# Shaping a nanobody against a DUF1573 protein

The target is a DUF1573 domain-containing protein from Alistipes indistinctus, possibly just one domain of it.

Target sequence: MKRLSLILLLLFAAWGGLRAQPALTLLQKGYDLGSIPEDGGTVSRVYTFRNSGNAPLVVVRAETSCTCTKADISKKPVMPGQEGTVTVTYNPRRQHGAFNKAISIYTNVPGARYVVTLRGEVTVR

Starting nanobody: DVQLVESGGGLVQPGGSLRLSCAASESISGILLLAWYRQGPGEQRELVAVIFSEGYASYADSVKGRFTISRDNAKNMVYLLMSNLRPEDTAVYYCNRIGAEPWGQGTQVTVSS

Folding the sequences together gives this model.
């Protein structure tokens, strides 16, 4: 009885599990900017990812922890096996000392959150 | 349940154009990804084009530059404008949400000289 019920559940799950499944694989997980001057202007880094799934992948939003860090996303769907990017820009103005910013990336992959990092140190003149 | 009904297929000569339509029974404005697929004789159904709710689109390499997907959320319509058609484009074309079942009846496109 329990084994038959498990088989029925697996059969239904297999039908759902054989459907379209996007997946995101990060090619860059973090950048270290080293020492950057407070008055040197913004710094940008590109994080590349691959759609390692069998269905289109879209980045729907990215979240940052402060206004000093902005993430630019392309909302163009990334086809299976192709690459996409997220560009993160850091503004060191009115900052000082070491930083380690996390950027959360949300997609059409259910229940998944992807995190990239940008770290460094802001030096004052 | 959102029902999607395909239309606009037909017989066309190589180099010709067709516009396929997909009518939704309910609002599509909340549907993240909508797509056109096709299935040729003896082949598996393949993704042709996909469009995000904000209008950004991507295409299979075999149709880039020739096909354009669009969506009209106000009219609950998805379109596929096919240009410079080739015999290899002969298939039944289906409109669906990514990952969804069931499939509609599709619309037959036949490209023959």
């Amino acid at each position: 009885m329990k084994r038959l019920s498990l088989i029925l559940l697996l059969l239904f799950a297999a039908w759902g599990g054989l459907r379209a499944q996007p997946a995101l694989t990060l090619l860059q997980k973090g950048y270290d900017l080293g020492s950057i001057p407070e008055d040197g202007g913004t710094v940008s880094r590109v994080y590349t990812f691959r759609n390692s799934g069998n269905a289109p992948l879209v980045v729907v939003r990215a979240e940052t922890s402060c206004t000093c860090t902005k993430a630019d996303i392309s909302k163009k769907p990334v086809m299976p096996g192709q690459e996409g990017t997220v560009t993160v820009t850091y503004n060191p103005r009115r900052q000082h000392g070491a930083f380690n910013k996390a950027i959360s990336i949300y997609t059409n992959v259910p229940g998944a959150r992807y995190v990239v990092t940008l770290r460094g140190e802001v030096t004052v003149r | 349940d959102v029902q999607l009904v395909e239309s606009g297929g037909g017989l066309v000569q190589p180099g010709g154009s067709l516009r396929l339509s997909c009518a939704a029974s309910e609002s599509i404005s909340g549907i993240l990804l909508l797509a056109w697929y096709r299935q040729g004789p003896g082949e598996q159904r393949e993704l042709v084009a996909v469009i995000f709710s904000e209008g950004y689109a991507s295409y299979a390499d075999s149709v880039k530059g020739r096909f354009t997907i669009s969506r009209d959320n106000a009219k609950n319509m998805v379109y596929l404008l096919m240009s410079n058609l080739r015999p290899e484009d002969t298939a039944v074309y289906y409109c669906n949400r990514i990952g969804a079942e069931p499939w509609g009846q599709g619309t037959q496109v036949t490209v023959s000289s």

The target's site is mostly loops, combining nonpolar P56, V58, P77 and M79 with the lysines K75 and K76. Numbering runs sequentially along each chain, without an antibody scheme, and substitutions are always in the binder. All structures and effects on binding come from computation rather than experiment. The starting nanobody serves as the current lead until a variant overtakes it.

## CDR2 and its flanking loops

What follows from L to V at position 32, F to Y at 52 and I to L at 98? L32 touches target V60 and N108, F52 covers target V58, V60, K75 and P77, and I98 meets target P56. The variant comes out far behind in the prediction. L98 keeps its partner, but V32 loses steady contact, Y52 misses target V60, and binder E54 stops packing against target K75. Thinner nonpolar coverage may be the cost.

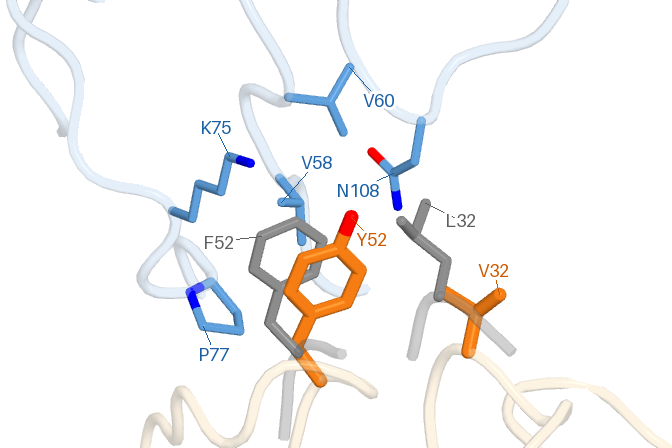
F52Y and L32V near target V58, V60, K75, P77 and N108, with old side chains gray, new ones orange and target residues blue. In every panel, a dashed line is a polar contact in that particular model; the text goes by what most predictions agree on, which may be fewer bonds.

Suppose L to V at 32 and F to Y at 52 come instead with S to R at 58? S58 hydrogen-bonds to the backbone of target P77 and lies against P77 and M79. This round also lands far behind in the prediction, with no reliable pose. Arginine may be too bulky for serine's niche, though the other substitutions already accompanied a loss.

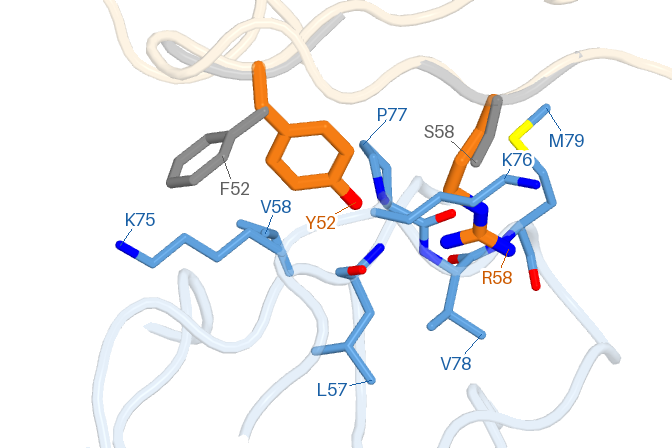
F52Y and S58R, laid onto the earlier pose, near target V58, K75, P77 and M79.

How about E to Y at 54, Y to F at 56 and G to E at 99? E54 forms a salt bridge with target K75, Y56 rests on target K75 and K76, and G99 grazes target A20. The prediction puts the variant far behind and cannot place it confidently. Tyrosine cannot supply the charge pair, but these substitutions are not separable.

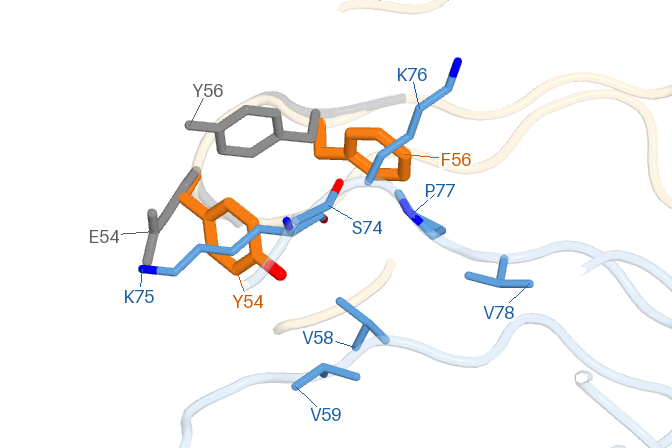
Y56F and E54Y, laid onto the earlier pose, near target K75, K76 and P77.

What does Y to F at 56 do alongside A to P at 57? Y56 contacts both target lysines, while A57 only brushes target K76 and P77. The pair comes out ahead in the prediction and becomes the current lead. F56 retains target K75, and the backbone of P57 hydrogen-bonds to target K76. Proline may stiffen this stretch usefully, although credit belongs to the pair.

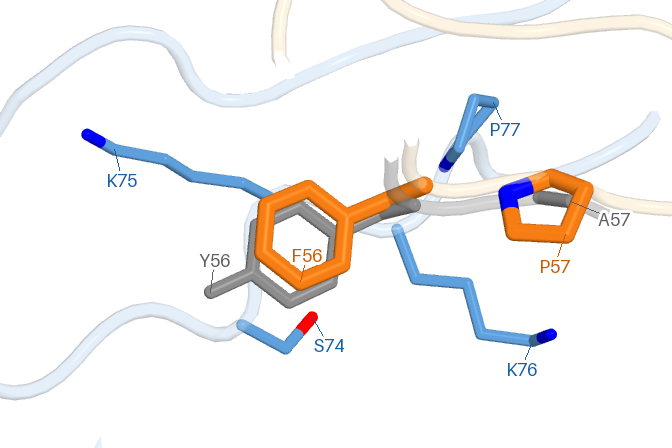
Y56F and A57P beside target K75, K76 and P77.

## Around the target's prolines

What happens with L to F at 33 and P to T at 57? L33 sits against target P56, V58 and P77, and P57 makes its backbone bond to target K76. In the prediction, this falls behind the current lead. Both new residues keep those partners, binder F56 reaches target K76, and binder Y59 and D61 bond to target Q82. These contacts do not explain the decline.

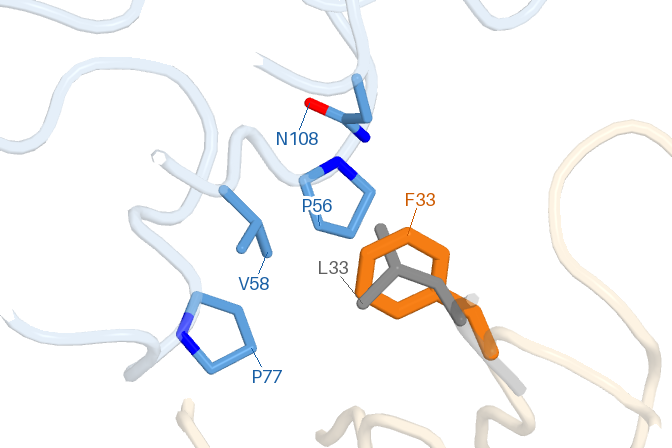
L33F near target P56, V58 and P77.

And L to G at 33 with E to G at 101? L33 covers the same nonpolar patch, whereas E101 has no steady partner. The variant ends far behind in the prediction, without a dependable pose. Glycine leaves no side chain to cover the patch and may loosen both loops.

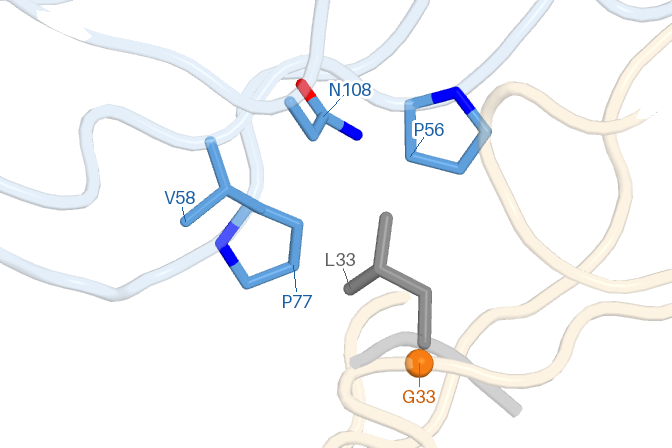
L33G near target P56, V58 and P77.

How does the binder respond to S to A at 58 and G to D at 99? S58 bonds to the backbone of target P77, and G99 scarcely reaches target A20. It drops far behind in the prediction, and its placement is uncertain. Like arginine, alanine removes the serine hydroxyl, which may matter, though aspartate could also be responsible.

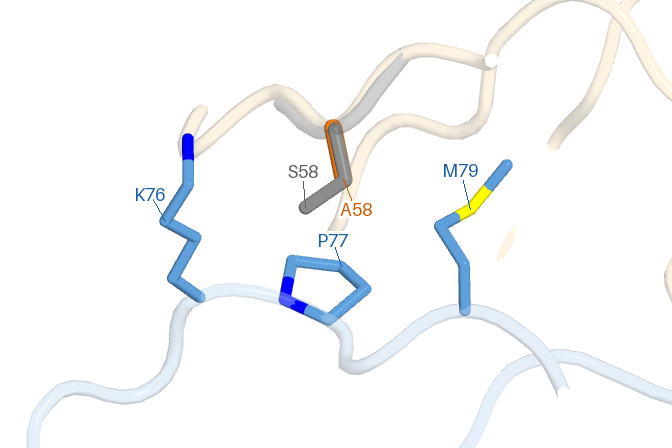
S58A, laid onto the earlier pose, near target K76, P77 and M79.

What comes of F to N at 52 and P to A at 57? F52 spans target V58, K75 and P77, and P57 bonds to target K76. The prediction has this roughly level, so the current lead stays. N52 touches target P77 and bonds to the backbone of K75, while A57 loses its bond. Binder E54 gives up its salt bridge and L33 leaves target P56, but F56 gains target K76 and D61 gains target Q82. Gains and losses may cancel.

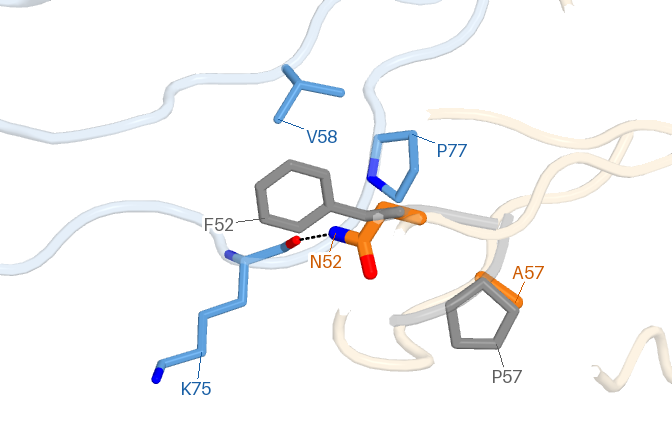
F52N and P57A near target V58, K75 and P77.

What about V to Y at 50, I to K at 98 and G to W at 99? V50 nestles against target P56 and P77, I98 meets target P56, and G99 skims target A20. These come out far behind in the prediction, and no trustworthy pose emerges. Added bulk and charge probably suit this nonpolar area poorly.

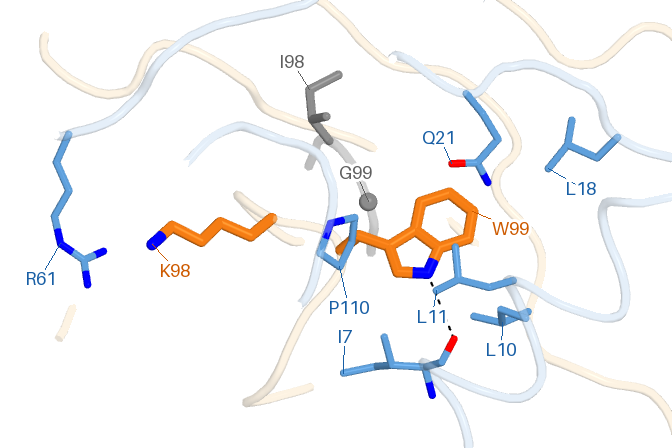
G99W and I98K, with target L18, Q21, R61 and P110 among the residues drawn.

## Beside the target's lysines

Where do F to T at 52 and F to Y at 56 take the design? F52 lies across target V58, K75 and P77, and F56 touches target K75. This round comes out ahead in the prediction, giving a new current lead that retains P57. T52 touches only target P77, while Y56 lies along both lysines. Binder L33 and E54 lose their packing on target P56 and K75, respectively. Tyrosine against the long lysine chains may help, but the shrinking interface does not clearly explain the gain.

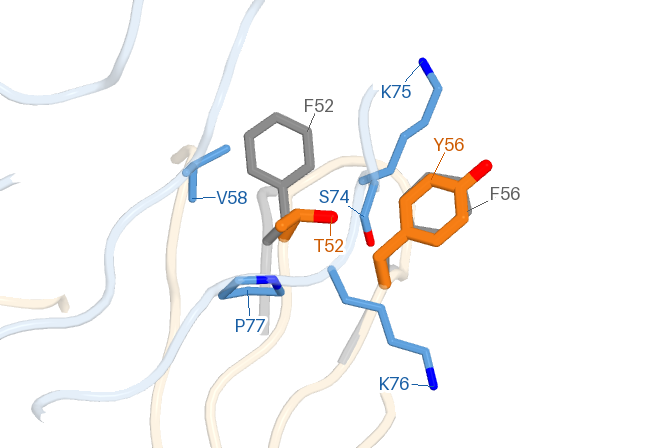
F52T and F56Y near target V58, K75, K76 and P77.

Next, what of T to I at 52 and G to M at 99? T52 contacts target P77, and G99 hardly touches target A20. The prediction places the pair behind. Yet I52 reaches target V58, K75 and P77, M99 packs against target A20, and binder P57 bonds to target K76. The contacts leave this unexplained, though losing glycine could strain CDR3.

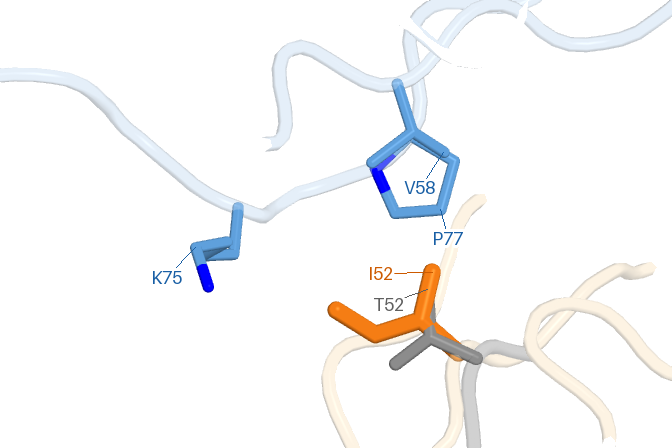
T52I near target V58, K75 and P77.

How do L to F at 33 and E to D at 54 fare? L33 rests on target V58 and P77, and E54 pairs with target K75. The variant is about even in the prediction and is not kept. F33 adds target P56, binder V50 reaches target M79, and Y59 bonds to target Q82. The shorter D54 has no steady partner, so extra contact may offset the missing salt bridge.

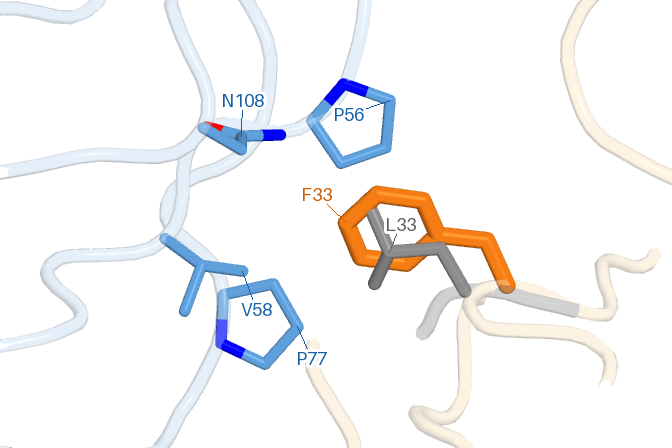
L33F beside target P56, V58 and P77.

## Across the framework and CDRs

What is the effect of V to L at 50, Y to V at 56 and I to V at 98? V50 and I98 share target P56, V50 also meets target P77, and Y56 covers the lysines. The result trails far behind in the prediction, lacking a credible pose. Leucine may crowd the prolines, or valine may be too short to replace the tyrosine ring.

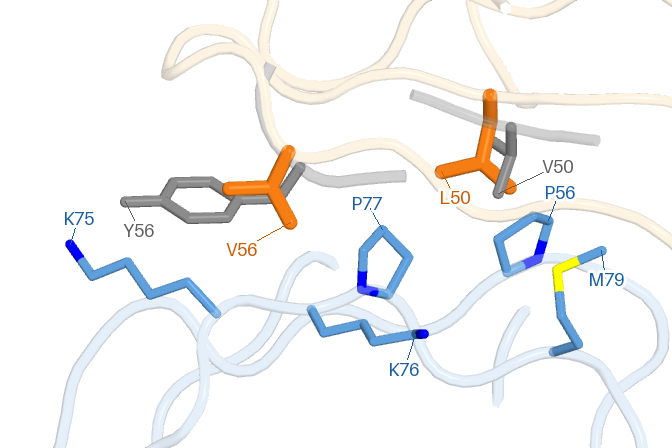
V50L and Y56V near target P56, K75, K76 and P77.

What if I to V at 98 comes with S to N at 53 and Y to I at 59? I98 touches target P56, S53 has no steady partner, and Y59 brushes target M79 and Q82. The trio comes out ahead in the prediction and becomes the current lead. V98 keeps target P56, N53 stays unengaged, and I59 just grazes target M79. No new contact explains the gain, but valine at 98 alone seems unlikely to have caused the preceding loss.

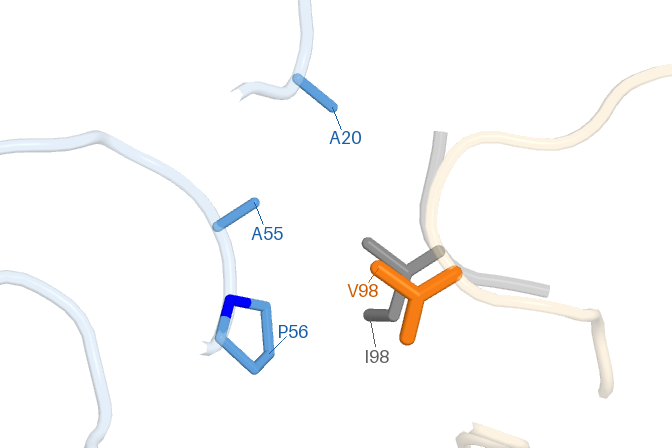
I98V near target A20, A55 and P56.

How do L to Q at 33 and Y to V at 56 compare? L33 covers target V58 and P77, and Y56 covers both lysines. They finish far behind in the prediction. Q33 keeps target V58 and bonds to the backbone of P56 but misses P77. V56 holds only target K76. Even with binder P57 bonding to that lysine, hydrogen bonds apparently fail to replace the lost packing.

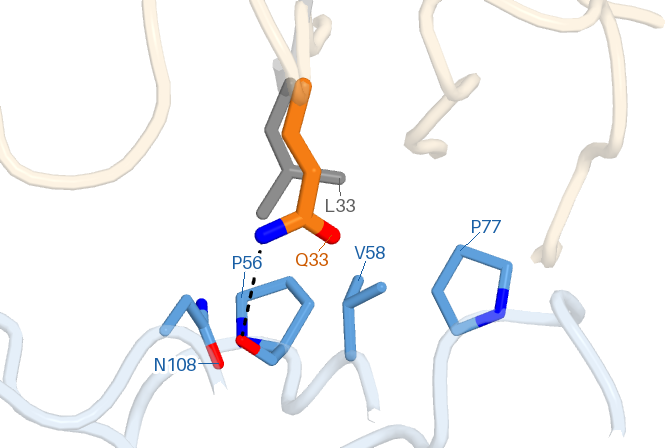
L33Q near target P56, V58 and P77.

What results from L to K at 33 and P to L at 57? L33 lies on target V58 and P77, while P57 lightly touches target K76 and P77. The prediction leaves this variant far behind, with its pose unresolved. A charge on the nonpolar patch is a plausible cause, as is a loosened CDR2.

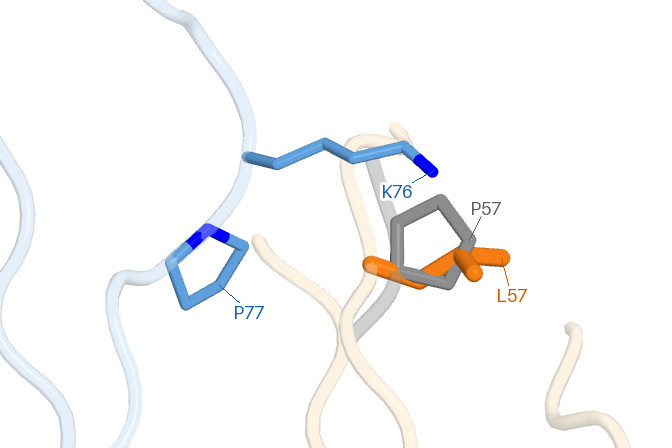
P57L, laid onto the earlier pose, near target K76 and P77.

And L to N at 32, Y to R at 56 and G to H at 99? L32 now only skims target V60 and N108, Y56 lines the lysines, and G99 grazes target A20. This comes out behind in the prediction. N32 has no steady contact, R56 keeps both lysines, and H99 packs and bonds with target A20. Contacts with target M79 and Q82 appear, but binder L33 loses target P77 and E54 loses its salt bridge. Arginine beside lysines may bring repulsion.

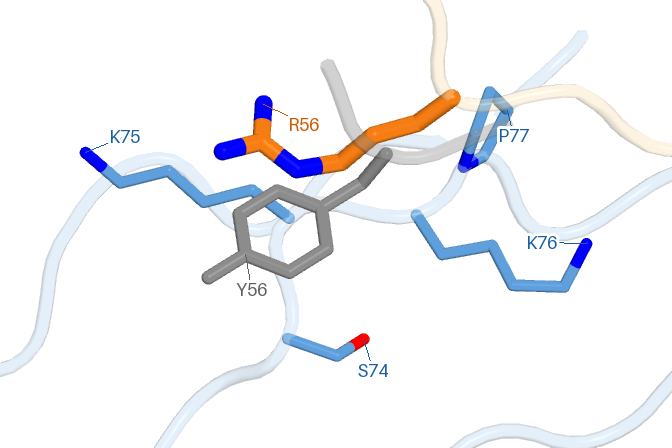
Y56R near target K75, K76 and P77.

## The whole interface

The best design carries F52T, S53N, A57P, Y59I and I98V. It comes out far ahead of the start in the prediction, with a confidently modelled interface.

Final sequence: DVQLVESGGGLVQPGGSLRLSCAASESISGILLLAWYRQGPGEQRELVAVITNEGYPSIADSVKGRFTISRDNAKNMVYLLMSNLRPEDTAVYYCNRVGAEPWGQGTQVTVSS

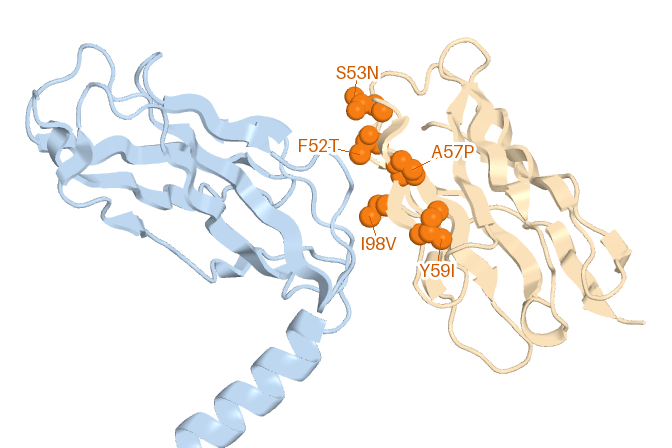
The final complex, with the target pale blue, the binder pale orange and side chains that differ from the start as orange spheres.

The predictions favor nonpolar binder side chains around target P56, V58, P77 and M79, supplied by L33, L47, V50 and V98. They favor an aromatic ring at binder 56 along the target's lysines, E54 opposite target K75, and S58 bonding to the backbone of target P77, although the salt bridge can be traded away. Small, polar T52 and rigid P57 belong to the best combination.

They disfavor glycine, polar or charged residues at binder 33, valine or arginine at 56, larger residues at 50, and replacing L32, S58 or G99. Every substitution came with others, so these preferences remain inferences, and extra contacts alone do not promise better predicted binding.